Scientist: A glutamate stands beside a leucine-rich patch on one helix of our target, a DUF721 domain-containing protein from a Bacteroidota bacterium.

The target reads: MKKGNQKTLGDAIEEYLKAFRLDGKLAETRAISSWEKLMGPAISKHTKSIYIKNKTLYISFDSAVLRKELSFAKDKIKSMLNKEAGIEVITEVFLS

The starting nanobody, numbered sequentially, reads: EVQLVESGGGLVQAGGSLRLSCVASGIDIKDDILAWYRQPPGNERDWVATILPRTKYYADSVKGRFTVSRDNAKNTLYLQMNSLEPEDTATYYCWDLDYDIWGQGTLVTVSS

Predicted complex (target, then binder):
Amino acid sequence: MKKGNQKTLGDAIEEYLKAFRLDGKLAETRAISSWEKLMGPAISKHTKSIYIKNKTLYISFDSAVLRKELSFAKDKIKSMLNKEAGIEVITEVFLS
Amino acid sequence: EVQLVESGGGLVQAGGSLRLSCVASGIDIKDDILAWYRQPPGNERDWVATILPRTKYYADSVKGRFTVSRDNAKNTLYLQMNSLEPEDTATYYCWDLDYDIWGQGTLVTVSS
């Protein structure tokens, strides 16, 4: 047997876990970056902060009217951004 | 079956006007967040305008010239485009955030 073909099951599992963690972070980045592309820069400039922590999307706004209008679309925002991310990175949406 | 269908594109001279329509079927667009995008030839898709239940937002390049609106009775999103410039030449797409669906696009060509 050639040693060059002896990637162990343990090695393969470790590489998979690293890729999975990196894929998750990249997917979160895709979700966040898609916000401006899908909503447009004019809406995005009212976005004071946007980040994901523990599968919760936190978005803060400097416009109470915009926040109120988007509060009725939380589930749609979640679904849209998860679709753009390619995997589920968001299970809850918090608007402030 | 849910779909959006754009129409109203065509050839127009600079300074002219067009109104694009986006007719929704299989869904009710009332109170949806809807947007227009455009893709100039050989370029990426750019945001044009978004309409929410009470507010509207426009790209700086079209503000004052384009107006987005909706007619709930006809289940239709509109884009009124005035003072057209050659730089407005693109395929225009409508998008419904609530259902995350896009139309097929309608081509607008603005000649000098």

Colleague: That glutamate is target E69, facing the nanobody's CDR2. Every structure and outcome here is a computed prediction, with no lab measurement behind it. Each step mutates the baseline, the best nanobody so far.

Scientist: After L52I and Y57N in CDR2, does the nanobody bind more or less avidly?

Colleague: Less avidly, the prediction says. L52 rests against target E69, and Y57 against target A42, I43 and H46. The variant has no reliable placement, and either mutation could be responsible.

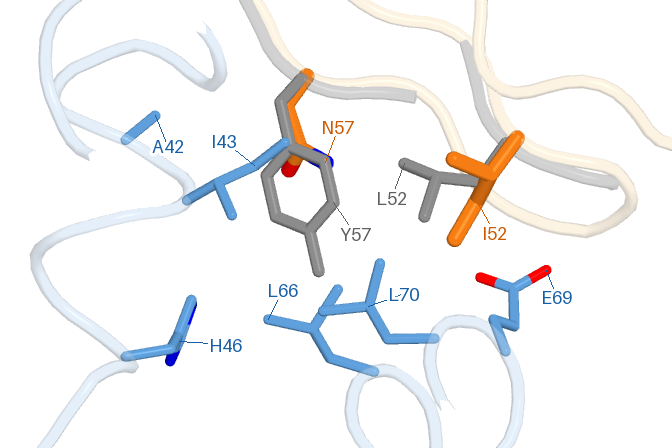
L52I and Y57N near target A42, I43, H46 and E69, with old side chains gray, new ones orange and target residues blue. Here and below, any dashes link polar atoms that lie close in one sampled model; the text goes by what most predictions agree on, which may be fewer bonds.

Scientist: Does K56A, also in CDR2, reduce binding?

Colleague: Yes, it reduces predicted binding, and the docking becomes uncertain. K56 has no consistent target partner, so contacts don't explain this.

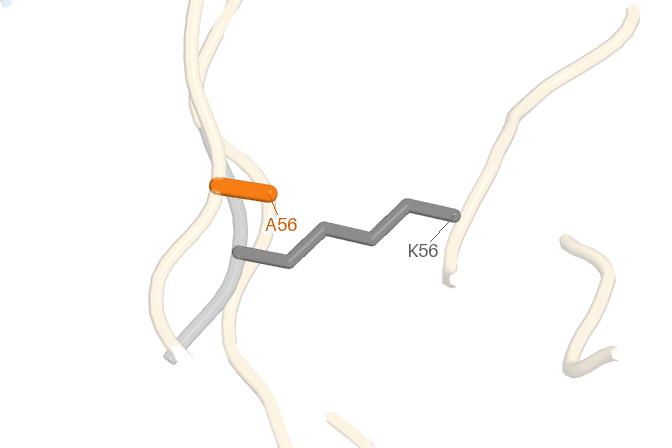
K56A, with no target residue close enough to draw.

Scientist: Do L52G and Y58F weaken binding?

Colleague: Yes, they are predicted to, leaving no dependable pose. Glycine removes the side chain touching target E69 and may loosen CDR2, while Y58 only grazes target A42. Their effects can't be separated.

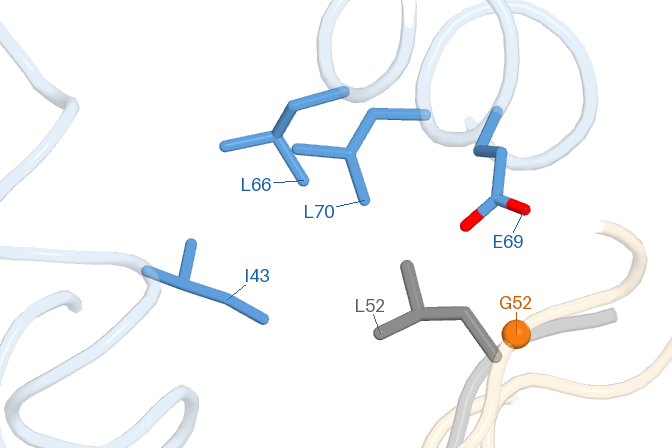
L52G near target I43, L66, E69 and L70.

Scientist: With T55V, is binding more or less avid?

Colleague: Apparently neither; predicted binding looks about unchanged, so the baseline stays. Valine loses threonine's hydrogen bond to target E69 and just brushes it and target V65. The nanobody's P53 now meets E69, perhaps compensating.

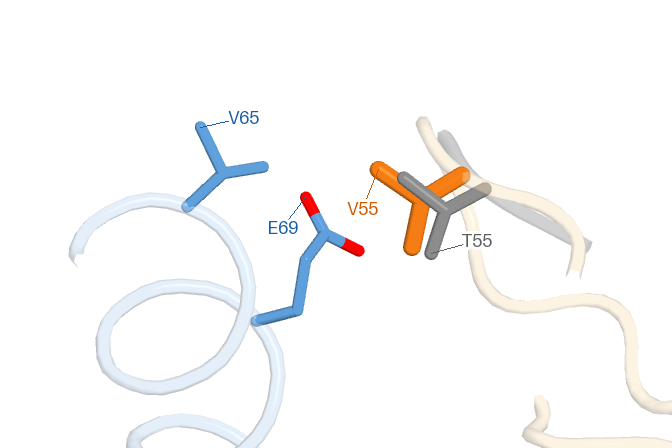
T55V beside target V65 and E69.

Scientist: Does Y57L reduce binding?

Colleague: Yes, it is expected to, and no clear pose emerges. Leucine is hydrophobic too, but probably can't reproduce the tyrosine's fit along target A42, I43 and H46.

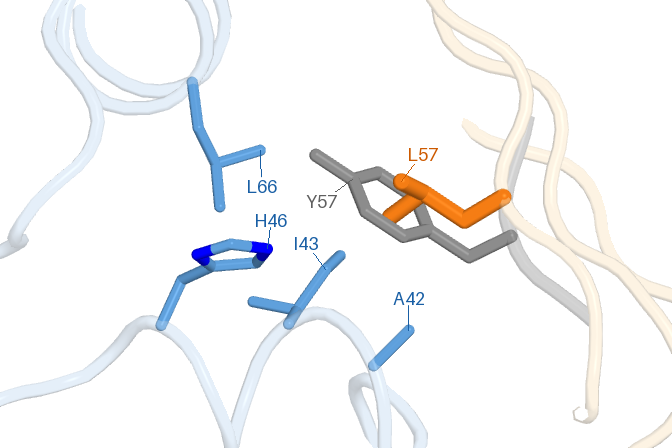
Y57L near target A42, I43 and H46.

Scientist: Do I33L in CDR1 and T55D weaken binding?

Colleague: In the model they do, and the placement is unreliable. I33 only skims target L70 and A73. Aspartate puts a negative charge where T55 bonds to target E69, so repulsion is plausible, though not isolated.

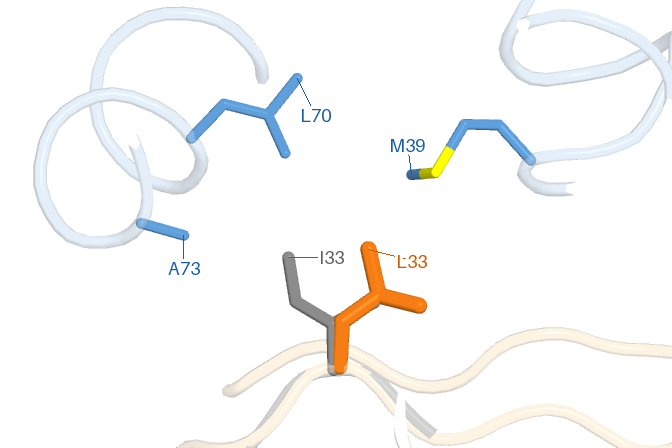
I33L near target M39, L70 and A73.

Scientist: After P53I and Y57P, more or less avid?

Colleague: Less avid, by prediction, with no settled pose. The pair removes a proline lightly touching target E69 and swaps the ring against target A42, I43 and H46 for another proline. Either could reshape CDR2.

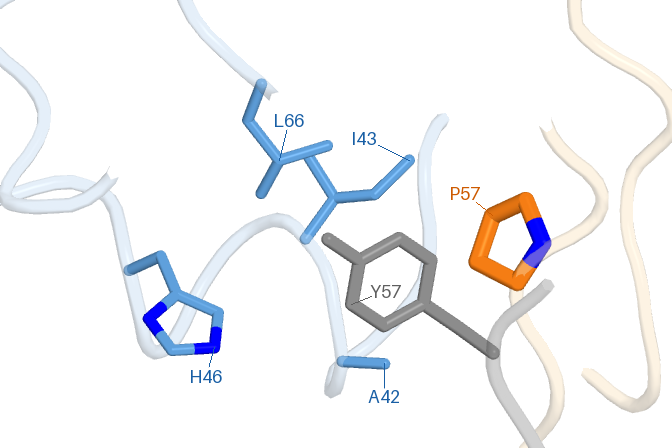
Y57P near target A42, I43 and H46.

Scientist: Does D98W in CDR3 reduce binding?

Colleague: No, it greatly increases predicted binding and becomes the baseline. Aspartate touches only target K76, with a backbone hydrogen bond. Tryptophan spreads across target A73, K76, I77 and M80, a largely nonpolar surface that should suit its broad ring. The nanobody shifts, and its framework Y37 loses hydrogen bonds to the backbone of target K37 and L38, apparently an affordable cost.

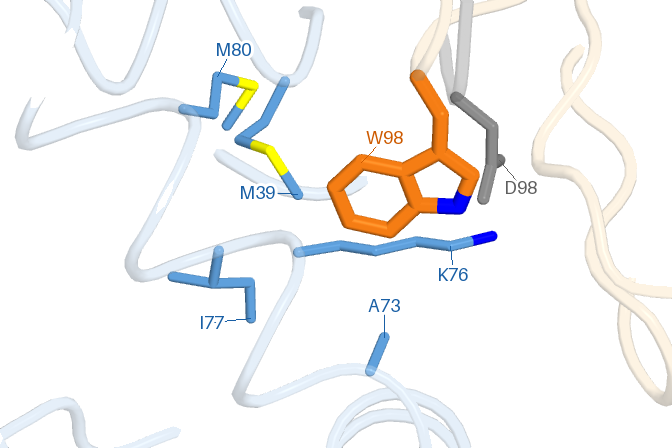
D98W among target M39, A73, K76, I77 and M80.

Scientist: Do R54K and T55L weaken binding?

Colleague: No, they strengthen it in the prediction, and both carry forward. Lysine keeps arginine's contact and backbone hydrogen bond with target E69. Leucine gives up position 55's backbone bond to E69 but reaches target L66 as well as V65. That hydrophobic fit may help, though the mutations share the credit.

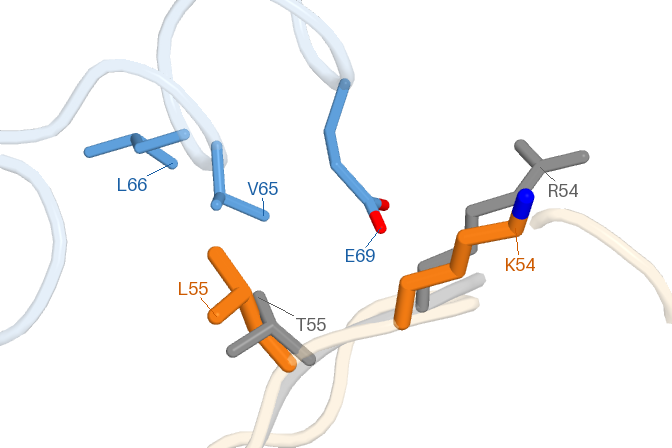
R54K and T55L beside target V65, L66 and E69.

Scientist: With I33K and L52R, is binding more or less avid?

Colleague: Much less avid, the model suggests, and it finds no trustworthy pose. I33 now lies against target I43, and L52 against target E69. Arginine might pair with that acid, but two positive charges probably suit the nonpolar surroundings poorly.

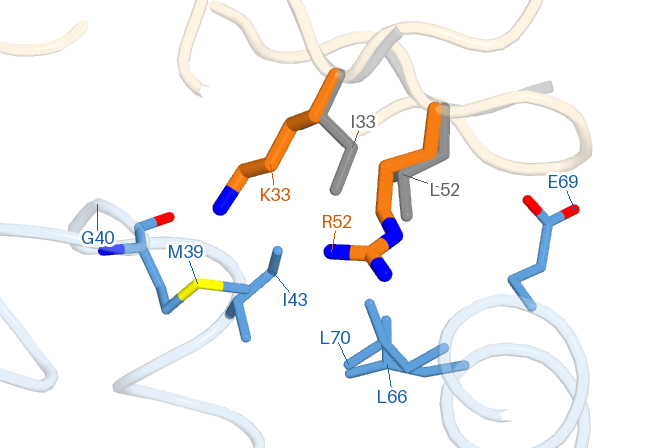
I33K and L52R near target M39, I43, E69 and L70.

Scientist: Do the reversions K54R and W98D reduce binding?

Colleague: Yes, predicted binding falls sharply, and the pose shifts. Arginine forms a salt bridge with target E69, and aspartate with target K76, but position 98 loses target A73, I77 and M80. The charge pairs seem a poor substitute for that coverage.

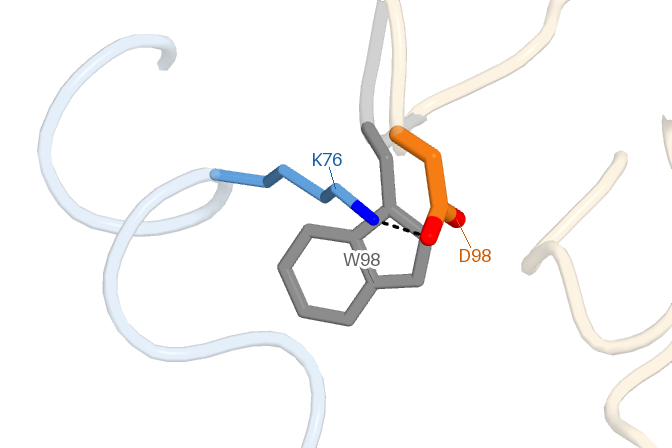
W98D beside target K76.

Scientist: Do I33T and P53L weaken binding?

Colleague: Yes, severely in the prediction, with the docking unresolved. Threonine offers target I43 less nonpolar surface, and losing the proline against target E69 may relax CDR2. Either could matter.

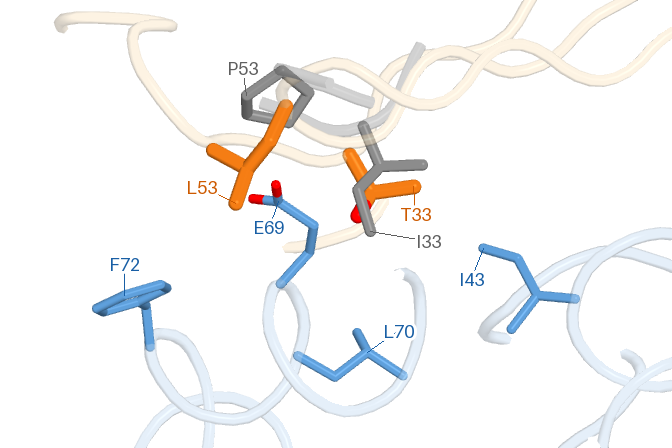
I33T and P53L near target I43, E69, L70 and F72.

Scientist: After K54R and W98Y, more or less avid?

Colleague: Far less avid, it seems from the model. The pose shifts, and tyrosine keeps only target K76 of tryptophan's partners, suggesting that aromaticity alone isn't enough. Arginine bridges to target E69 but also nears the positive target K68, so it may contribute.

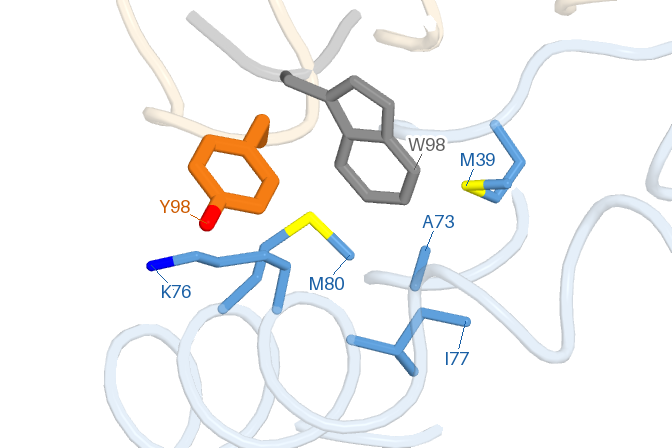
W98Y near target M39, A73, K76, I77 and M80.

Scientist: Do W95H and L97S in CDR3 reduce binding?

Colleague: No, they increase predicted binding, giving a new baseline. W95 only skims target K37 through G40, whereas histidine settles against target L38. Serine trades leucine's contact with target M39 for a hydrogen bond to the L38 backbone. The nanobody's I33, L52 and D100 also gain contacts, so the smaller pair may allow a closer fit.

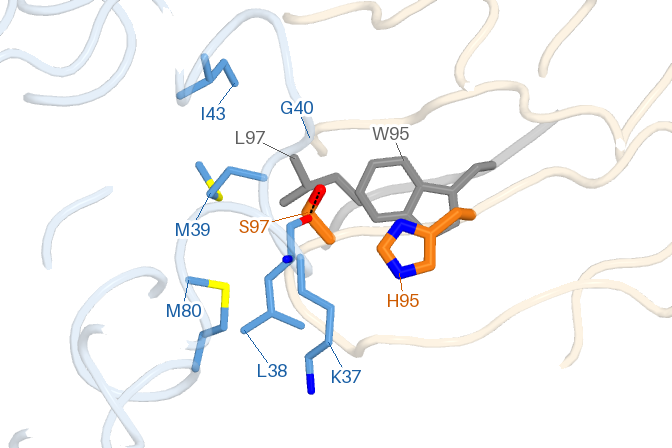
W95H and L97S near target K37, L38, M39 and G40.

Scientist: Do Y57H and S97W weaken binding?

Colleague: Yes, a large loss is predicted, and no pose is convincing. Histidine shortens the side chain against target A42 and H46. Tryptophan removes the hydroxyl available to target L38's backbone and may crowd CDR3.

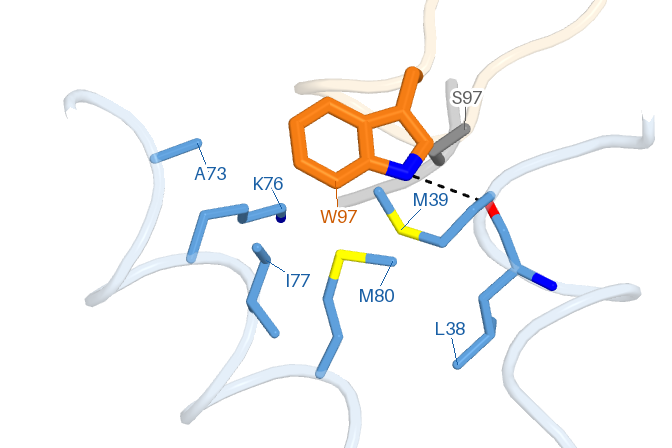
S97W near target L38, M39 and M80.

Scientist: With K54I and L55W, is binding more or less avid?

Colleague: Less avid, as modelled. Isoleucine keeps lysine's contacts with target E69, and tryptophan adds target A42 and H46 to V65 and L66. However, L52 loses target I43 and H95 loses target L38, so extra bulk may disturb the fit elsewhere.

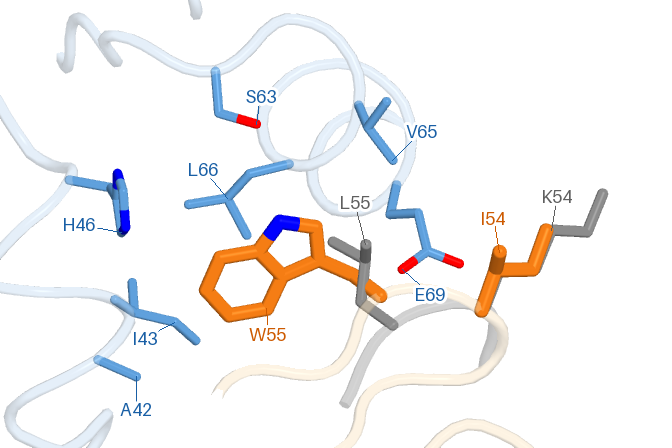
K54I and L55W near target A42, H46, V65, L66 and E69.

Scientist: Do L52F and Y57F reduce binding?

Colleague: Yes, predicted binding drops steeply. F52 adds target L66 and L70, but F57 keeps only target A42, losing H46, and I33 leaves target I43. Crowding or the missing hydroxyl could be the cause.

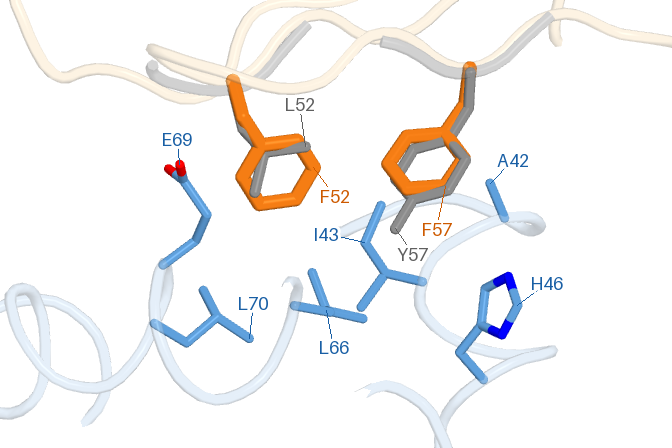
L52F and Y57F near target A42, I43, H46, L66 and L70.

Scientist: Does Y57T weaken binding?

Colleague: Yes, it is predicted to. Threonine still touches target A42 but seems too short for H46, and the nanobody's L55 loses target L66.

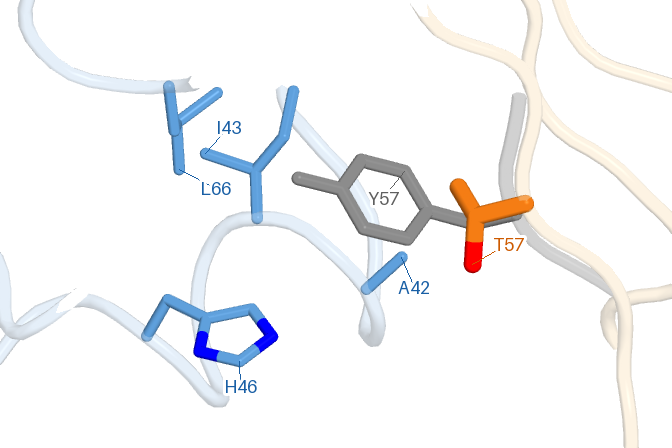
Y57T near target A42, H46 and L66.

Scientist: After Y57T together with W98M, more or less avid?

Colleague: Much less avid, by prediction. Threonine hardly reaches target A42. Methionine keeps target M39 and K76 but loses A73, I77 and M80. The drop exceeds that for Y57T alone, suggesting a flexible chain can't replace the broad ring.

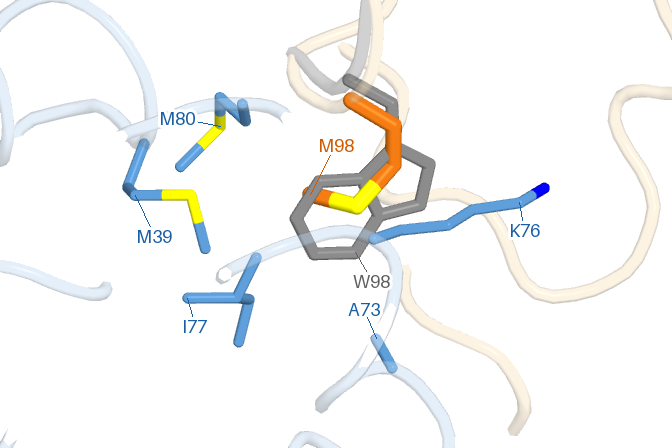
W98M near target M39, A73, K76, I77 and M80.

Scientist: Which design comes out best overall?

Colleague: The baseline carrying R54K, T55L, W95H, L97S and D98W. It has a confidently modelled interface and is predicted to bind far better than the start.

Its sequence is: EVQLVESGGGLVQAGGSLRLSCVASGIDIKDDILAWYRQPPGNERDWVATILPKLKYYADSVKGRFTVSRDNAKNTLYLQMNSLEPEDTATYYCHDSWYDIWGQGTLVTVSS

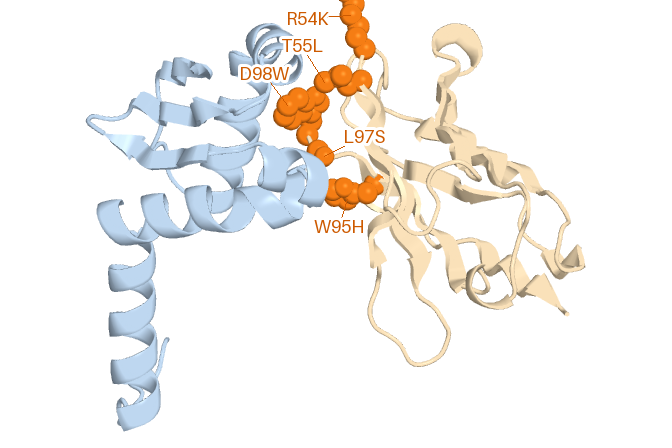
The final complex, with the target pale blue, the nanobody pale orange and side chains differing from the start as orange spheres.

Scientist: So what does this target want from a binder?

Colleague: The predictions most clearly favor tryptophan at nanobody position 98, covering target M39, A73, K76, I77 and M80, and tyrosine at 57, against target A42 and H46. With evidence only from paired mutations, they favor leucine at 55 against target V65 and L66, lysine at 54 beside target E69, and compact, polar H95 and S97 at target L38.

They also favor keeping the nanobody's nonpolar I33 and L52 against target I43, along with P53 and, for unclear reasons, K56. They count against shrinking 57 or 98, adding charge at 33 or 52, enlarging 52, 55 or 97 to an aromatic, and trading nonpolar coverage for salt bridges, although most of those changes come with a second mutation.